Designing a small binder for the HPr domain of DhaM

Let us begin with a histidine, the residue that HPr domains use to pass along a phosphoryl group. It sits in a loop of our target, the HPr domain of DhaM, the phosphoryl donor subunit of the PEP-dependent dihydroxyacetone kinase from Pantoea ananatis.

Here is the target: ARSVTVTIRNHHGLHVRPASRLVAALAGMNADLVLEKQGQCVKPDSLNQIALLQVRCHDAVTLSASGPDAERALAAFESLAAEDFGEH

And here is our starting binder, 67 residues long: MRYIVILEDEKGKKKIYEWDDNSHKELERLLDKRDLDDLDWDPELNGPIYYLIDKNGKKYKLRIIEQ

The predicted pose of the binder on its target:
């Protein structure tokens, strides 16, 4: 598996709005995905799963991916995070 | 995945929506000009409670239940 780690800059972390955008960006990919913060792992296919990580501003979050779409999923995650999940 | 979305205003009036996997745009419309004020957990539903505030200072509770 390959992984990418980003630092979250959103003022309210990965709250409902950025979490929804992350789920949407990764939807339909043929890959096994795991989102992790400080050892806690969730599948990033659910708003409530992402909420369990309680990701806040300045937290480091890692997406790990394997399977045919793994590189595409990691690129999408990194790109979305670089845009602060569509928030200013 | 299916979502039951419950938006409750300060008077306790609830609006209930049922969304599917492509509902992120509907969520964006529902959130619109409301900002996250706080986050808590509903132990009965094992899910989050999002406390929202709009530009006029009105407060709402948003719950999203995945099916």

Every structure and every verdict on binding here is computed, not measured.

That histidine is the target's H15, and binder L36 rests against it. From the binder's first helix, L27 and L31 cover target V16, while E28 pairs with target R21. On the third strand, binder W41 lies over target A51 and L52, and on the fifth, binder E66 hydrogen bonds to target S46 and the backbone of L47 and N48. Each step mutates the best design so far, which we call the reference.

We start with W41Y in the binder, which, compared with the reference, produces about equivalent predicted binding. The tyrosine keeps target L52 but lets go of A51. Elsewhere, binder Y3 meets target L47 and binder D32 pairs with target R17, which may offset the loss. We keep the starting design.

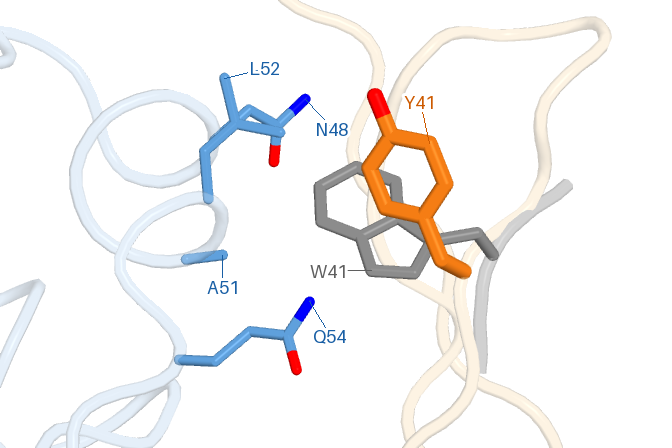
Binder mutation W41Y, with the old side chain in gray, the new one in orange, and target N48, A51, L52 and Q54 in blue. Here and below, any dashes link polar atoms that lie close in one sampled model; the text counts only contacts that most of the models share.

In this binder, L31V reduces predicted binding. The leucine reaches from the helix to target V16 and R17, and with valine the binder cannot be placed reliably. A shorter, beta-branched side chain may both reach less well and suit a helix less well. The leucine stays.

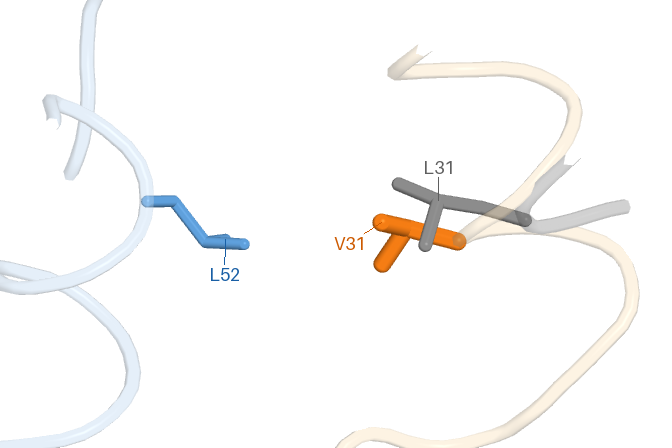
L31V, with the old binder laid onto the new pose and target L52 drawn.

For L31E together with E66Y, the model expects binding to fall. The pair removes the leucine on target V16 and the glutamate bonded around target S46, and no trustworthy complex emerges. We cannot divide the blame, and we keep neither.

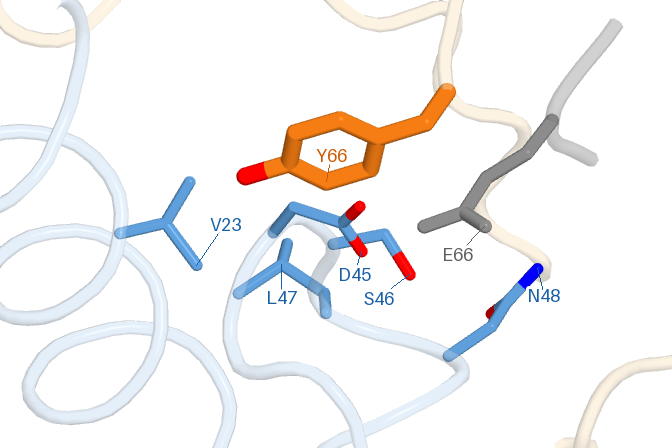
E66Y beside target V23, D45, S46, L47 and N48.

L39W with W41Y, compared with the reference, produces tighter predicted binding. Binder L39, on the third strand, has no lasting contact with the target. The tryptophan lies against target H15, A51, Q54 and R56, donates a hydrogen bond to the backbone of H12, and makes a backbone hydrogen bond with R56. Binder Y41 covers target A51 and L52 and adds Q54, while binder D32, D40 and N46 gain polar links to target R17, Q54 and N48, respectively.

Since W41Y alone changes little, the tryptophan probably drives the gain, though the two may cooperate. An indole offers a broad face and a hydrogen bond donor, a plausible match for these target loops. The double mutant becomes the reference.

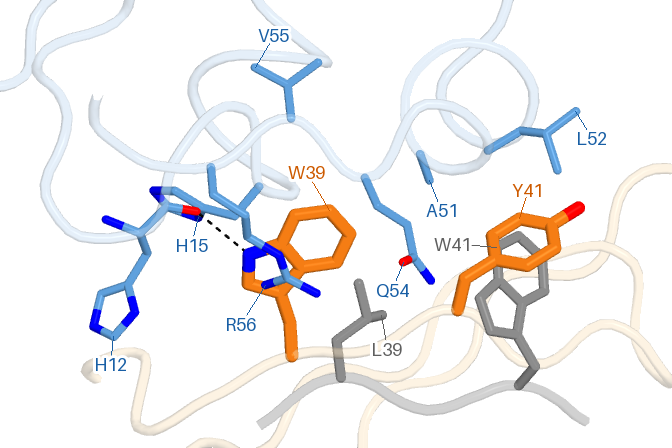
L39W and W41Y among target H12, H15, A51, L52, Q54 and R56.

In this new reference, E66S reduces predicted binding. Serine still touches target N48 but loses the hydrogen bond to S46. Binder W39 also slips off target A51, and binder P48 off target N48. Serine is probably too short here, and it lacks the negative charge that tends to suit the start of a helix, such as the one at target L47. We keep E66.

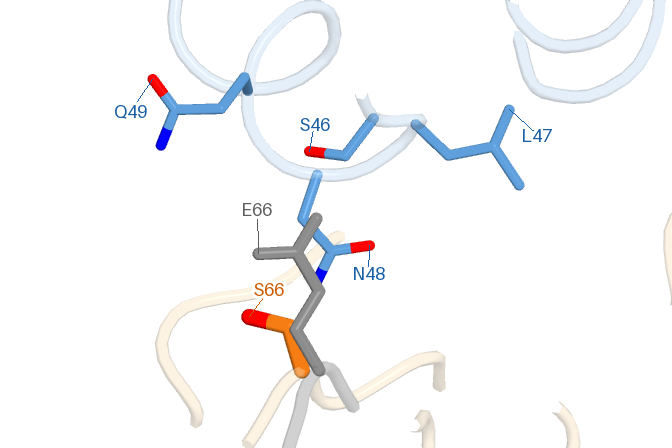
E66S beside target S46, L47, N48 and Q49.

For L27Y with L36Y, the model expects binding to fall sharply. In the reference, binder L27 touches target V16, and binder L36 fits against target H12 and H15, with a backbone hydrogen bond to H12. The mutant has no dependable placement. One or both rings may be too bulky, and we discard the pair.

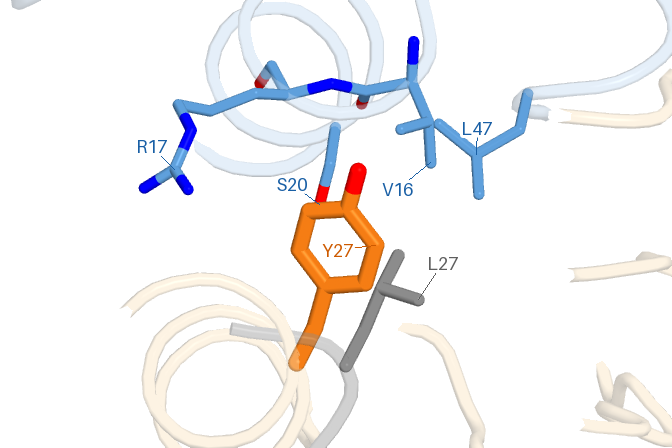
L27Y near target V16, R17, S20 and L47.

H24L with L31E, set against the reference, produces roughly equivalent predicted binding. Binder position 24, in the helix, trades a hydrogen bond to target S20 for packing against S20 and L47. Binder E31 still touches target V16, hydrogen bonds to H15 and forms a salt bridge with R17, while binder E28 loses its own bridge to that arginine. So glutamate is tolerated at 31 in this company, perhaps because gains and losses cancel. The reference is unchanged.

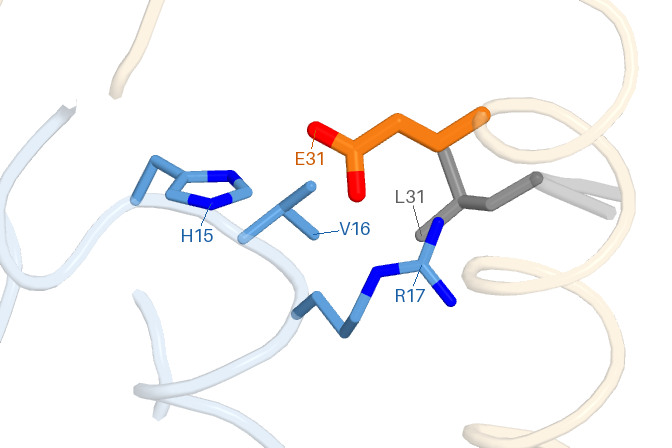
L31E beside target H15, V16 and R17.

In the same helix, D32W slightly reduces predicted binding. The aspartate forms a salt bridge with target R17, whereas the tryptophan only grazes it, and binder E28 loses its bridge there too. New backbone-mediated hydrogen bonds to target R17, S20 and L47 may soften the cost. We keep the aspartate.

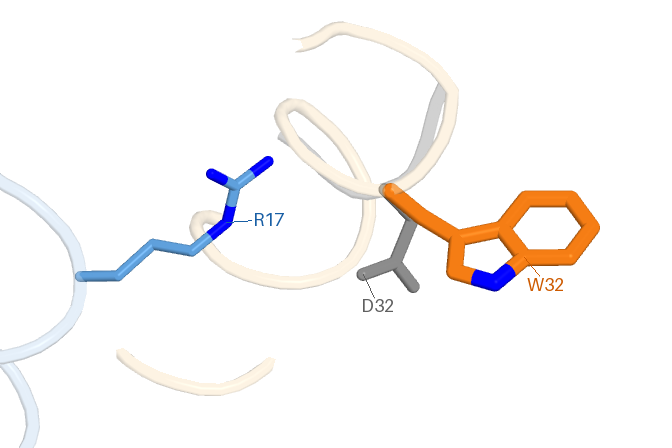
D32W next to target R17.

For E28Q, the model expects binding to fall. Glutamine has nearly the shape of glutamate, so this is mostly a change of charge. The salt bridges to target R17 and R21 give way to a hydrogen bond with the R17 backbone, and binder D32 also loses its pairing with R17. The inference is that these arginines favor an acid opposite them. E28 stays.

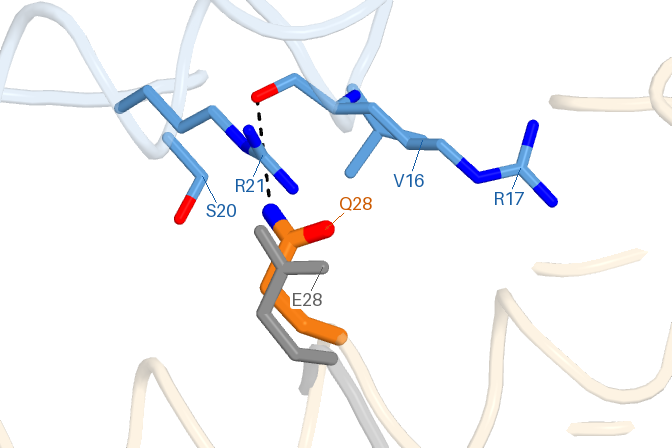
E28Q facing target V16, R17, S20 and R21.

W39Y in the binder, compared with the reference, produces far looser predicted binding. Tryptophan spans the target from H12 and H15 across to Q54 and R56, and with tyrosine no convincing complex forms. Being aromatic is apparently not enough: the size of the indole and the position of its NH may both matter. We retain W39.

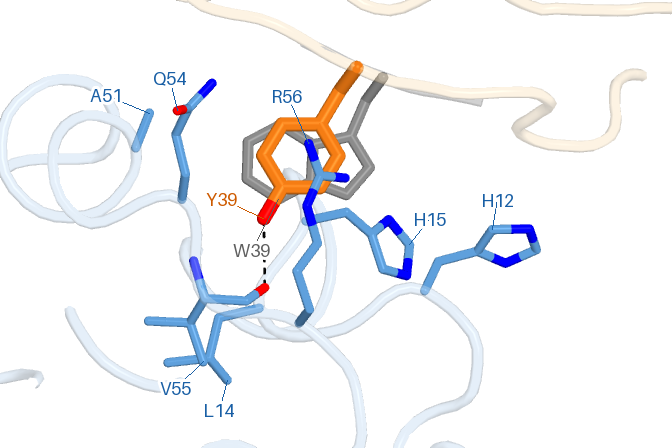
W39Y among target H12, H15, A51, Q54 and R56.

On the binder's fifth strand, E66H reduces predicted binding. Histidine loses the hydrogen bond to target S46 and only brushes N48, and the distant bridge from binder E28 to target R17 also goes. As with serine, a polar replacement seems unable to supply what the carboxylate does. The reference stands.

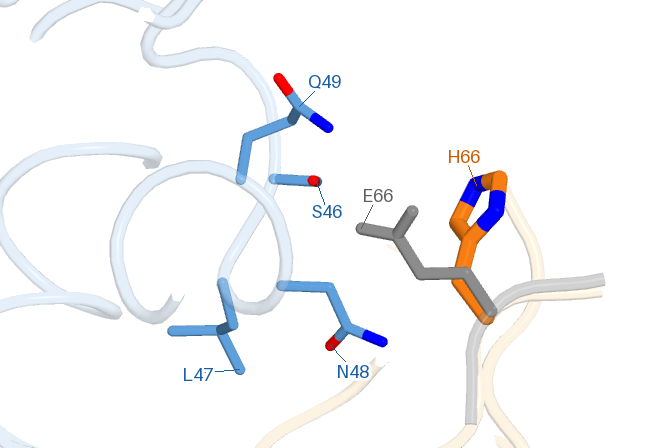
E66H beside target S46, L47, N48 and Q49.

For D9N with W39Y, the model expects binding to fall. Binder D9, on the first strand, has no regular partner on the target, while W39 has many, and the mutant's position is uncertain. Given W39Y alone, the missing tryptophan is the likely cause. Neither mutation is kept.

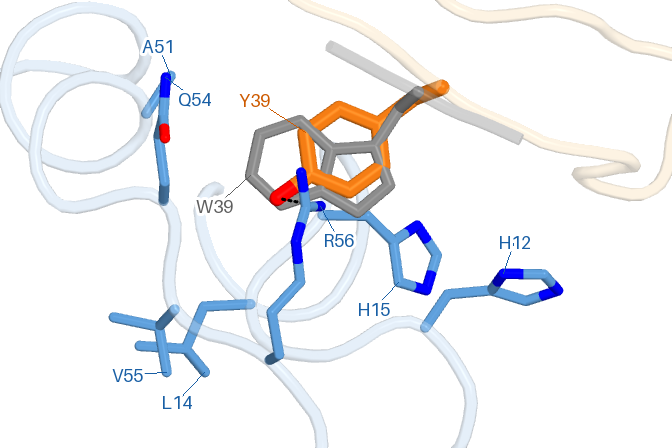
W39Y, from the pair with D9N, among target H12, H15, A51, Q54 and R56.

H24T with W39E, compared with the reference, produces looser predicted binding. The threonine stays on target S20, now bonding to its backbone. The glutamate, though, makes only glancing contact with target H15, and its binder neighbors L36 and D40 lose their hydrogen bonds to target H12 and Q54. That suggests the tryptophan also steadies the strand around it, although this pair does not isolate the effect. We leave both behind.

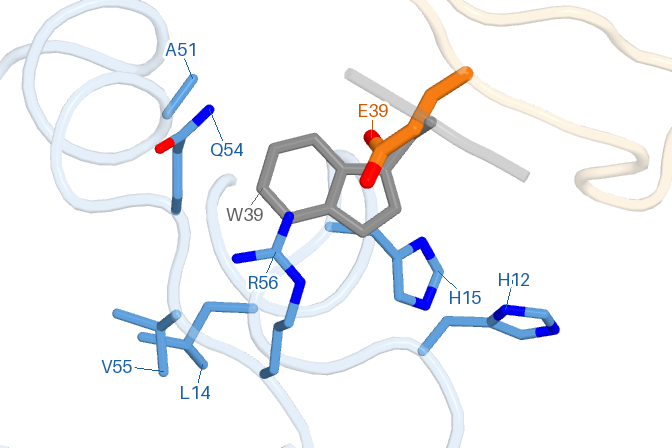
W39E among target H12, H15, A51, Q54 and R56.

On the binder's fourth strand, Y50L boosts predicted binding. Tyrosine touches target H15 and V16, and leucine touches only V16. But look at the neighbors: binder P48 and I64 now reach target V16, and I64 also meets L47, although binder L31 leaves V16. The smaller side chain may let the strands settle more closely over this hydrophobic patch. L50 joins the reference.

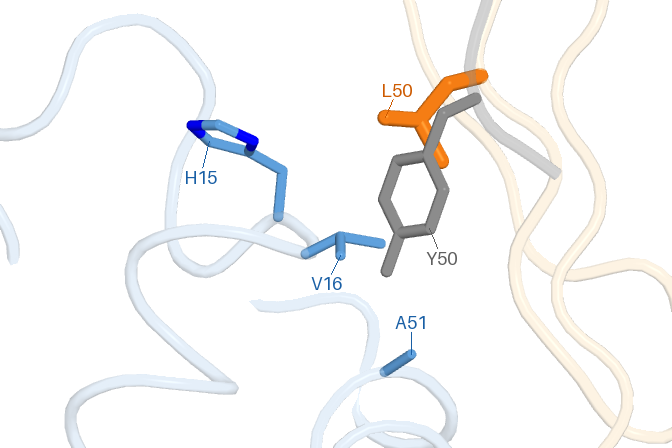
Y50L near target H15, V16 and A51.

For W39L with Y41W, the model expects binding to fall steeply. This restores both starting residues, removing the indole that lies against target L14, H15 and R56 and the tyrosine over A51, L52 and Q54. No reliable arrangement is found. A tryptophan at 41 apparently cannot stand in for one at 39, so the reference holds.

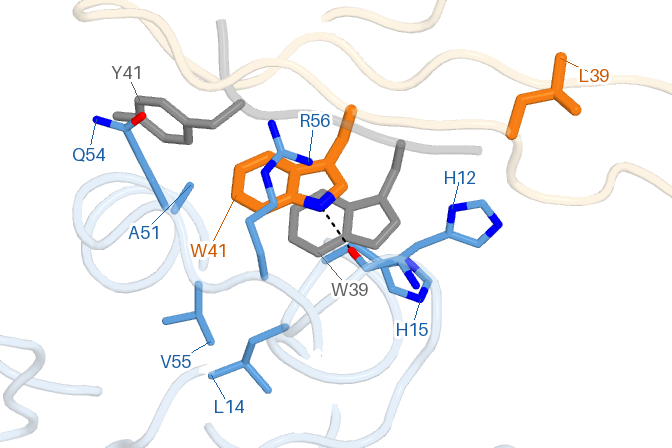
W39L and Y41W near target H12, H15, A51, Q54 and R56, with the old binder laid onto the new pose.

R34Y in the binder, compared with the reference, produces tighter predicted binding. Neither side chain at this loop position makes sustained contact with the target. Elsewhere, binder M1 regains target S46, and binder E66 regains its hydrogen bonds to the backbone of target L47 and N48. The contacts do not explain how the loop brings this about. We carry Y34 forward.

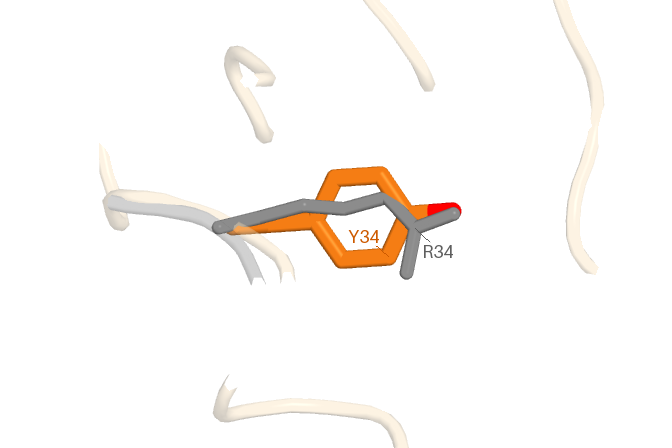
R34Y, with no target residue close enough to be drawn.

In this binder, Y41V with P48T reduces predicted binding. Valine keeps target A51 and L52 but falls short of Q54. On the fourth strand, threonine exchanges proline's packing against target V16 and A51 for hydrogen bonds to N48, while binder N46 loses its bond to that residue. Lost packing may outweigh the new polar contacts, but we cannot assign the cost to either mutation. Neither is kept.

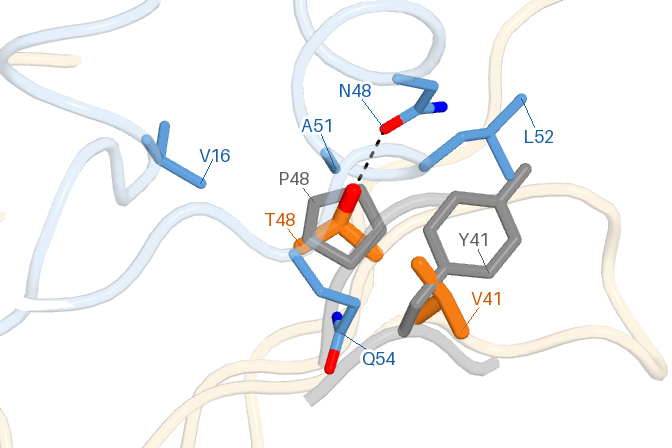
Y41V and P48T beside target V16, N48, A51, L52 and Q54.

Our best design therefore carries R34Y, L39W, W41Y and Y50L. Its interface is modelled with confidence, and it is predicted to bind far better than the start.

Here is its sequence: MRYIVILEDEKGKKKIYEWDDNSHKELERLLDKYDLDDWDYDPELNGPILYLIDKNGKKYKLRIIEQ

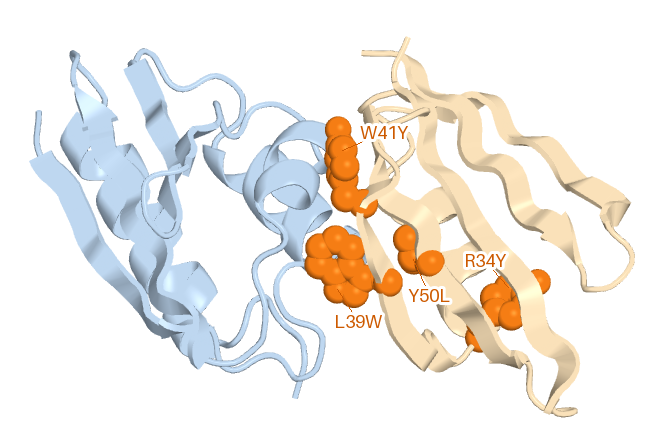
The whole final complex, with the target in pale blue, the binder in pale orange, and the side chains that differ from the start as orange spheres.

So what does this target want? Above all, the predictions favor tryptophan at binder position 39, lying against target H15 and bonding to the backbone of H12. Every design that replaces it fares worse. Beside it, tyrosine at 41 covers target A51, L52 and Q54. The predictions also favor acids at binder positions 28 and, more mildly, 32, facing the target's arginines, and glutamate at 66, where target S46 leads into a helix.

Around target V16, they favor moderately sized nonpolar side chains, as in binder L27, P48, L50 and I64. Binder position 31 does better with leucine than valine, and tolerates glutamate in one combination. Tyrosine at 34 helps for reasons we cannot see. What they suggest avoiding is removing those acids, enlarging binder L27 and L36 together to tyrosine, or giving up the packing of binder Y41 and P48 together.